Shaping a minibinder against a four-helix bundle protein

The starting design was a helical minibinder of 84 residues, lying with its second and fourth helices against a four-helix bundle protein from the Bacteroidota/Chlorobiota group. All structures and binding effects here were computed, and however plausible, they remain unmeasured predictions.

The target sequence: MSDLRDRTKRFALNVVHFCKTLPDTAECRVIRDQLLRSATSVGANYRAACHARSRKDFIAKLALVEEEADESQFWLELLDELDIGASDAGTELRNEAHQLASMIVASKKTARKNR

The starting binder: MEFSDLSDEEQREVFREKVRRYLENGDEKSASSFAASALASFSDEQYDAVIEVLEEFIELAESRGLEEAALALENIREILESLQ

Here is the predicted structure of the unmutated complex.
């Protein structure tokens, strides 16, 4: 739990750093804003899951975390396909978003089994 | 004019006005989404001032029972603190 809390915060932090380096063009602003929203929502929803008052609520919040990690991966993939942003940083962020989503899937499975 | 084109003081004024309005309307998603999208636009020099604004809005969200907004804004504050 606390390990994922730190990782989701670090992911958002690294996304902010990455987004500060992006060109200030109209199309880039749209993608940047969406990525910033989804990446910070990963952490926000994980914190909400930590405050869940039932297993059902916990699982629902984790589903939101997974959705936001997948969306972050999508925006990062779009930037990569457009050759926008530093290639190595974008690749690291895409990999981290994927790993976070995988860890959330595992956490949901564990929560469901402990019914 | 884009938010990123504003001066530091103008950014804080717009940030305060828009987030307050969203929270007063109970629009938790718009409040957190705008606050998140603004993160890349703030200069390093104003992080402390923006953190103070966020603390004000966390209290406002809590007083109105807007739990999801409060947690999201706390998360954004922690990100800014880590950027320092």
């Amino acid at each position: 739990m606390s390990d994922l809390r730190d990782r989701t915060k670090r992911f958002a932090l690294n996304v902010v750093h990455f987004c500060k380096t992006l060109p200030d063009t109209a199309e880039c602003r749209v993608i940047r804003d969406q990525l910033l929203r989804s990446a910070t929502s990963v952490g926000a929803n994980y914190r909400a899951a930590c405050h869940a008052r039932s297993r059902k609520d916990f699982i629902a919040k984790l589903a939101l975390v997974e959705e936001e990690a997948d969306e972050s991966q999508f925006w990062l993939e779009l930037l990569d396909e457009l050759d926008i942003g530093a290639s190595d940083a974008g690749t690291e962020l895409r990999n981290e978003a994927h790993q976070l989503a995988s860890m959330i899937v595992a956490s949901k499975k564990t929560a469901r089994k402990n019914r | 004019m884009e938010f990123s084109d504003l001066s530091d003081e103008e950014q804080r004024e717009v940030f305060r006005e828009k987030v307050r309005r969203y929270l007063e309307n109970g629009d938790e998603k718009s409040a957190s989404s705008f606050a998140a999208s603004a993160l890349a636009s703030f200069s390093d020099e104003q992080y402390d001032a923006v953190i103070e604004v966020l603390e004000e809005f966390i209290e406002l969200a809590e007083s109105r029972g807007l739990e999801e907004a409060a947690l999201a804004l706390e998360n954004i504050r922690e990100i800014l603190e880590s950027l320092q």

On binder helix 2, A36, S37 and L39 rested against the target's T40, D33 and V16. Along helix 4, L71 covered the target's A48 and H51, N75 hydrogen-bonded to its R47 and T40 backbone, and I79 and L83 shared its L13. Acidic binder residues paired with several target lysines and arginines. Each candidate was made from the best design so far, the template, and compared with it.

The first candidate put S37A and L83I in the binder and was likely a poorer binder than the template. Alanine kept the serine's contact with target D33. Isoleucine still met target L13 and H17 but lost V16, perhaps because it branches closer to the backbone, though either substitution could have been responsible.

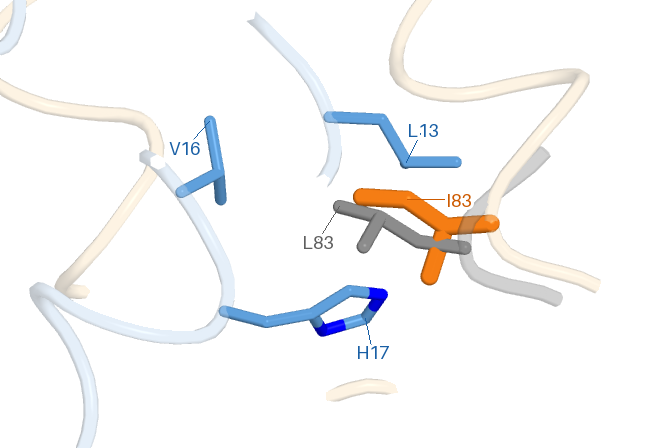
L83I beside target L13, V16 and H17, with the old side chain gray, the new one orange and target residues blue. Only one of the repeated predictions is pictured each time, with dashes for its possible hydrogen bonds; a bond that most other predictions lack is treated as absent in the text.

With S4A and A36G introduced, the predicted affinity rose. Binder A4 settled against target R29, which the serine had only grazed, while G36 gave up the alanine's packing on target T40. Elsewhere, binder D5 and D44 gained salt bridges to target R29 and K20, and binder A40 shifted from target C19 to R32. Removing a methyl group may have let helix 2 reseat, but the credit belonged to the pair. This became the template.

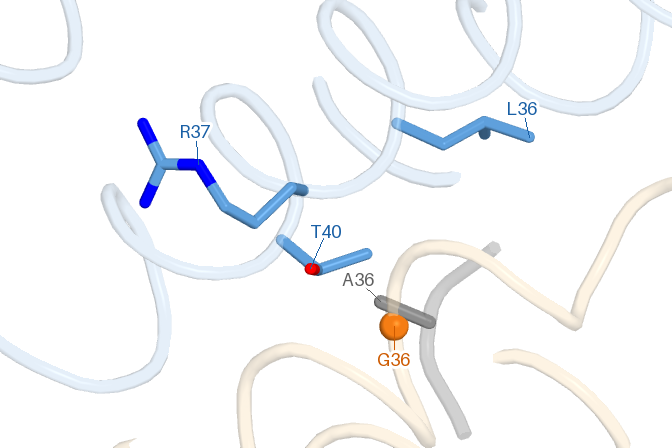
A36G with target L36, R37 and T40.

Carrying G36N and S37H, the next candidate was probably a much weaker binder. No reliable complex emerged. The original small residues had faced the target around D33 and T40, so larger ones may simply not have fitted.

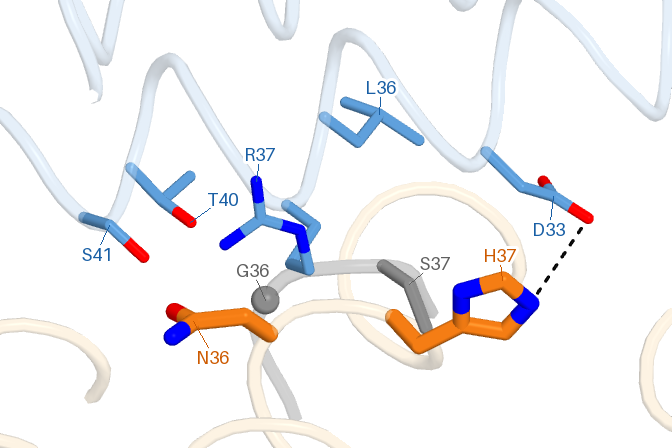
G36N and S37H with target D33, L36, R37, T40 and S41.

S41V with L71K likely made a far poorer binder, with no dependable placement on the target. Binder S41 had only brushed target R32, whereas L71 had covered A48 and H51. A lysine there would bring positive charge near target R47, a possible but unisolated cause.

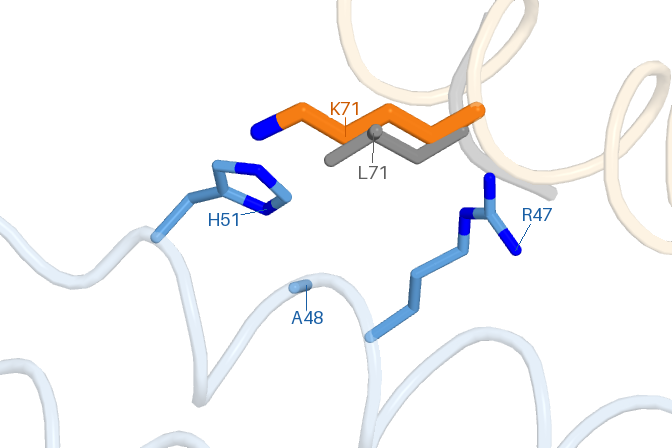
L71K with target R47, A48 and H51.

With E68R and L83F, the computed affinity fell. Phenylalanine kept the leucine's partners, target L13, V16 and H17. Arginine, however, replaced a salt bridge to target K61 with a glancing approach between like charges, making it the more obvious suspect. Contacts with target R29 and R32 were also lost.

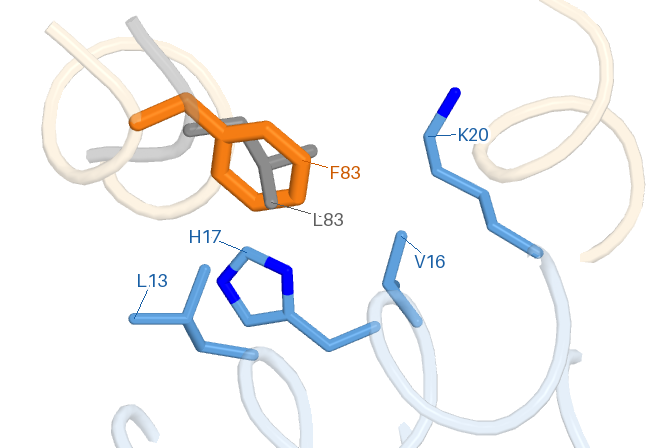
L83F with target L13, V16, H17 and K20.

The candidate bearing L39Q and E74K was probably a much weaker binder, and its position could not be modelled with confidence. Glutamine put a polar group where leucine had packed against target V16, and lysine reversed a charge near target R47. Either could have hurt.

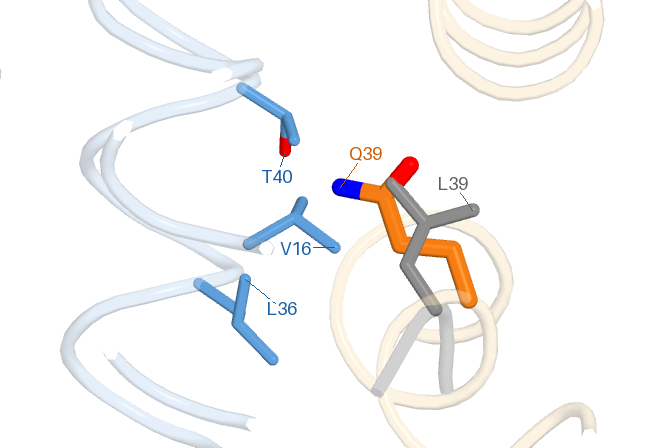
L39Q, laid onto the earlier design's pose, with target V16, L36 and T40.

E67Y and E78Q together likely gave a poorer binder. Binder E67 had paired with target R53, and the tyrosine found no lasting partner. E78 had formed salt bridges to target K9 and R47, while glutamine kept only a hydrogen bond to R47. Shedding acids against this basic surface plausibly cost attraction.

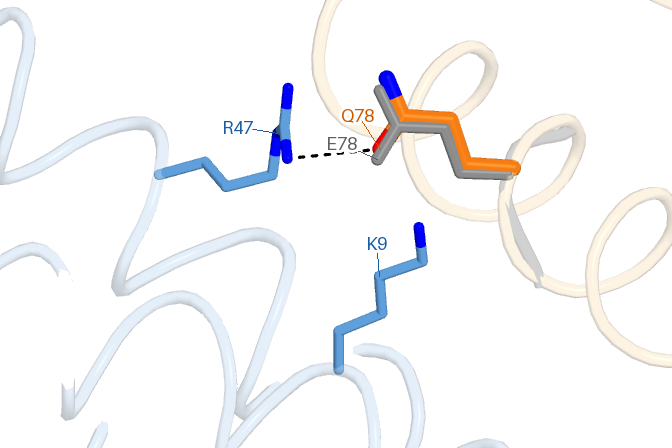
E78Q with target K9 and R47.

With A72I alone, the predicted affinity fell sharply. Isoleucine packed against target A44, which alanine had scarcely reached, but binder E2 lost its salt bridge to target R29 and binder A40 lost target R32. The added bulk may have wedged the partners apart, so a new local contact was no guarantee of improvement.

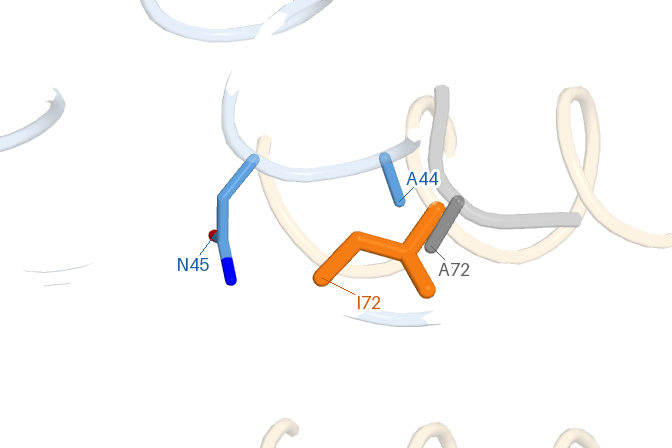
A72I with target A44 and N45.

Carrying N75L, the design was probably a stronger binder. Asparagine had hydrogen-bonded to the backbone of target T40 and lain against G43, A44 and R47. Leucine surrendered that bond, kept the packing and reached target K9, against which binder E78 now packed too. Glycine, alanine and the hydrocarbon stems of lysine and arginine offer a largely nonpolar surface, which apparently suited leucine better. This became the template.

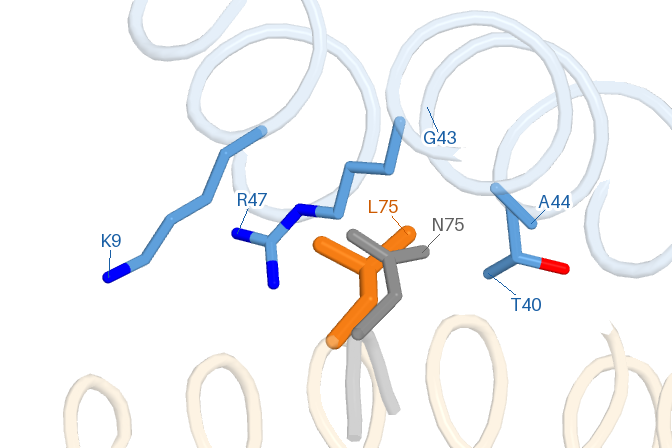
N75L with target K9, T40, G43, A44 and R47.

L71A in the binder likely made it poorer than this template. Leucine had packed against target R47 and H51, whereas alanine only skimmed R47. This single substitution suggested that the position needed enough side chain to cover that patch.

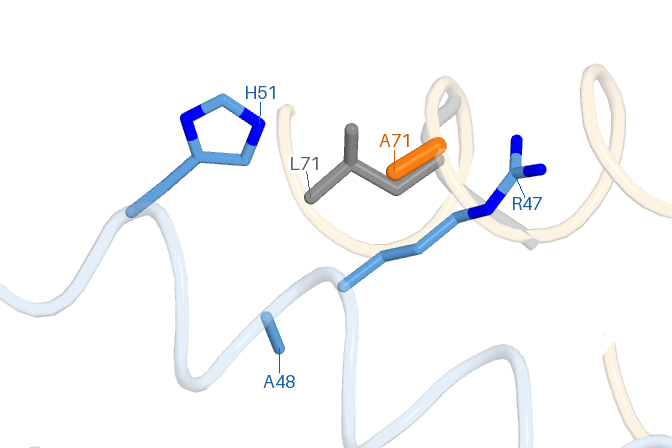
L71A with target R47, A48 and H51.

With E2T introduced, the predicted affinity held about steady. By now this loop position made only slight contact with target R29, whichever residue it carried. Binder S41 gained a hydrogen bond to target R32 and binder E67 a salt bridge to target R53, without evident benefit, and the template stayed.

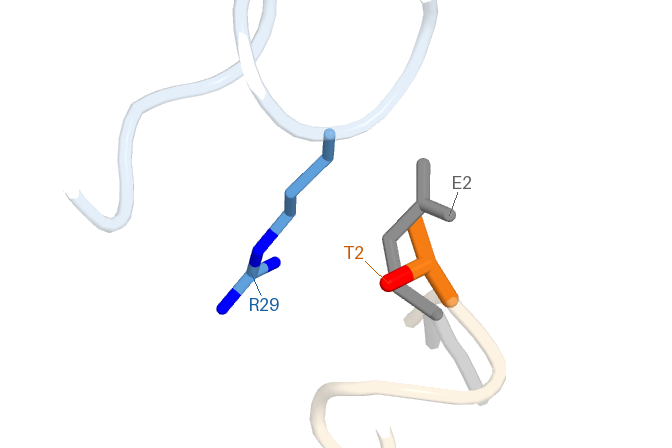
E2T with target R29.

The S82N candidate was probably no different a binder from the template. Both small polar side chains rested on target L13, so the interface had little to distinguish them.

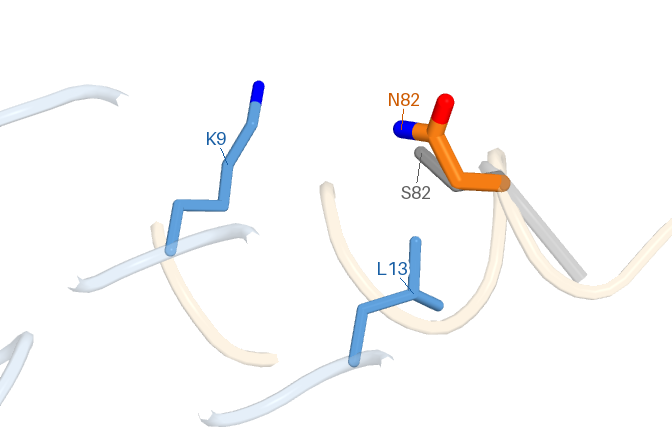
S82N with target K9 and L13.

E67Q likewise left the binder likely on par with the template. Glutamate and glutamine each just grazed target H51, and binder I79 regained a contact with target A12. The charge at 67 seemed dispensable here, hinting that E78Q had mattered more in the earlier pair.

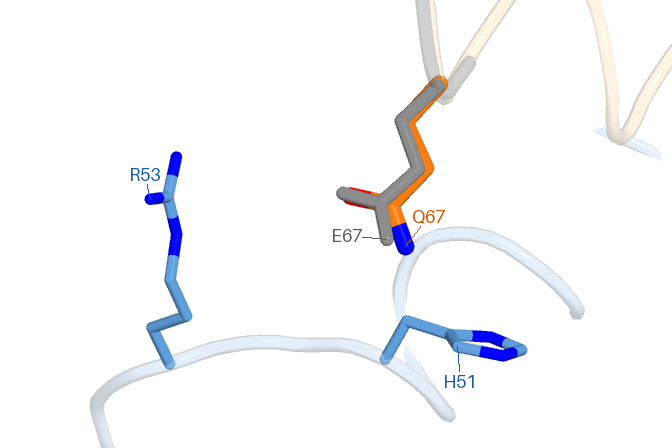
E67Q with target H51 and R53.

With L71E and L75N, the computed affinity dropped steeply. Glutamate made a salt bridge to target R47 and a hydrogen bond to H51, and asparagine recovered its bond to the target's T40 backbone. Yet both positions stopped packing on R47, and packing on target K9, R29 and R32 was lost too. Polar groups must shed water to bind, and these bonds apparently did not make up for the leucines.

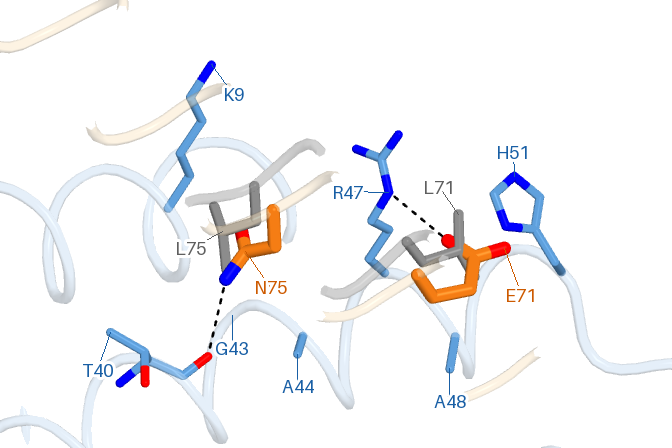
L71E and L75N with target K9, T40, G43, A44, R47, A48 and H51.

Carrying G36H and E74Y, the design was probably a much weaker binder, with no trustworthy bound arrangement. Glycine had lain near target L36 and T40, and E74 at the edge of target R47. As with G36N, crowding at binder position 36 was plausible, though neither was tested alone.

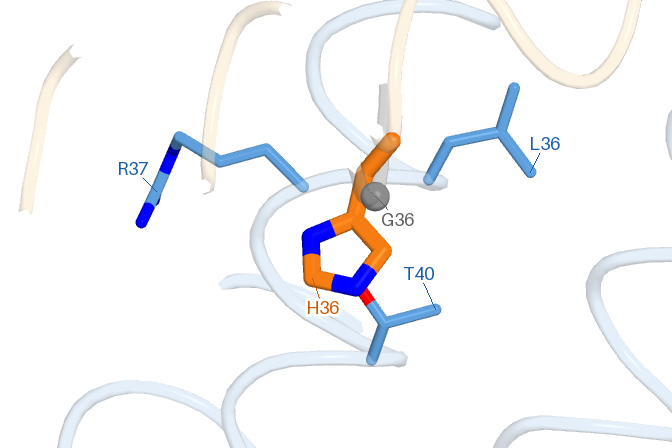
G36H with target L36, R37 and T40.

D5W and S37Y likely made a far poorer binder. Tryptophan lost the aspartate's salt bridge to target R29 and found nothing stable instead. Tyrosine still met target D33, but binder A4, L39 and F42 lost their contacts with target R29, V16 and K20, as though helix 2 had been displaced.

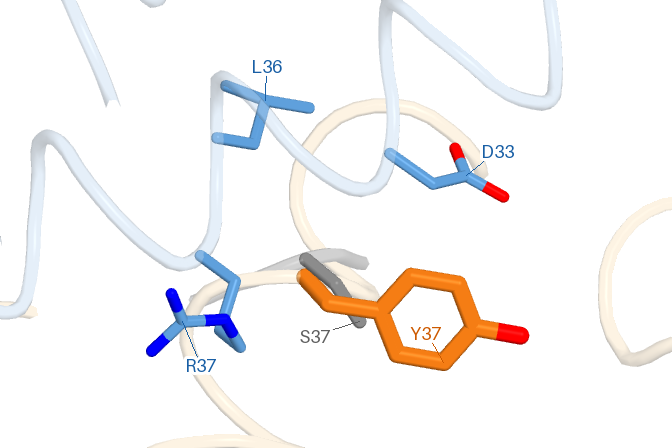
S37Y with target D33, L36 and R37.

The best design overall therefore carried S4A, A36G and N75L. It was predicted to bind far better than the start, with a confidently modelled interface.

Its sequence: MEFADLSDEEQREVFREKVRRYLENGDEKSASSFAGSALASFSDEQYDAVIEVLEEFIELAESRGLEEAALALELIREILESLQ

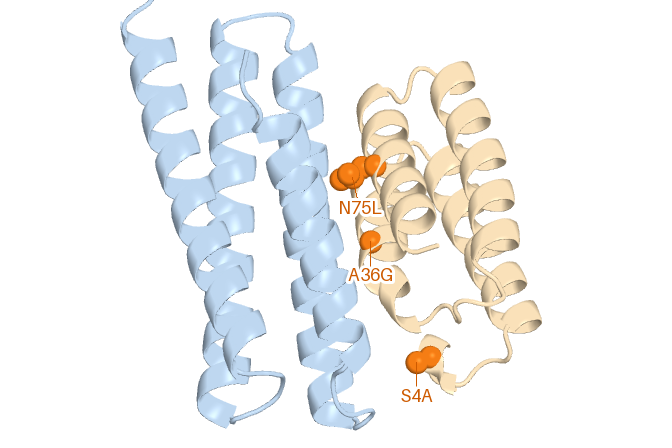
The whole final complex, with the target pale blue, the binder pale orange and side chains that differ from the start as orange spheres.

For this target, the predictions favored nonpolar packing flanked by acids. The clearest preferences were leucine at binder 75, over target K9, G43, A44 and R47, and leucine at binder 71, against R47 and H51. Binder L39, I79 and L83 covered the target's L13 and V16 patch, though their individual importance was less certain. Binder D5, D44, E68 and E78 complemented target R29, K20, K61, K9 and R47, while binder F42 and Y47 hydrogen-bonded to target K20.

The predictions also favored a small residue at binder 72 and, on evidence from paired substitutions, at 36 and 37, along with alanine at 4. Binder positions 2, 67 and 82 tolerated modest polar replacements. The things to avoid were added bulk where the helices approached closely, positive charge facing the target's lysines and arginines, and trading well-packed leucines for polar bonds.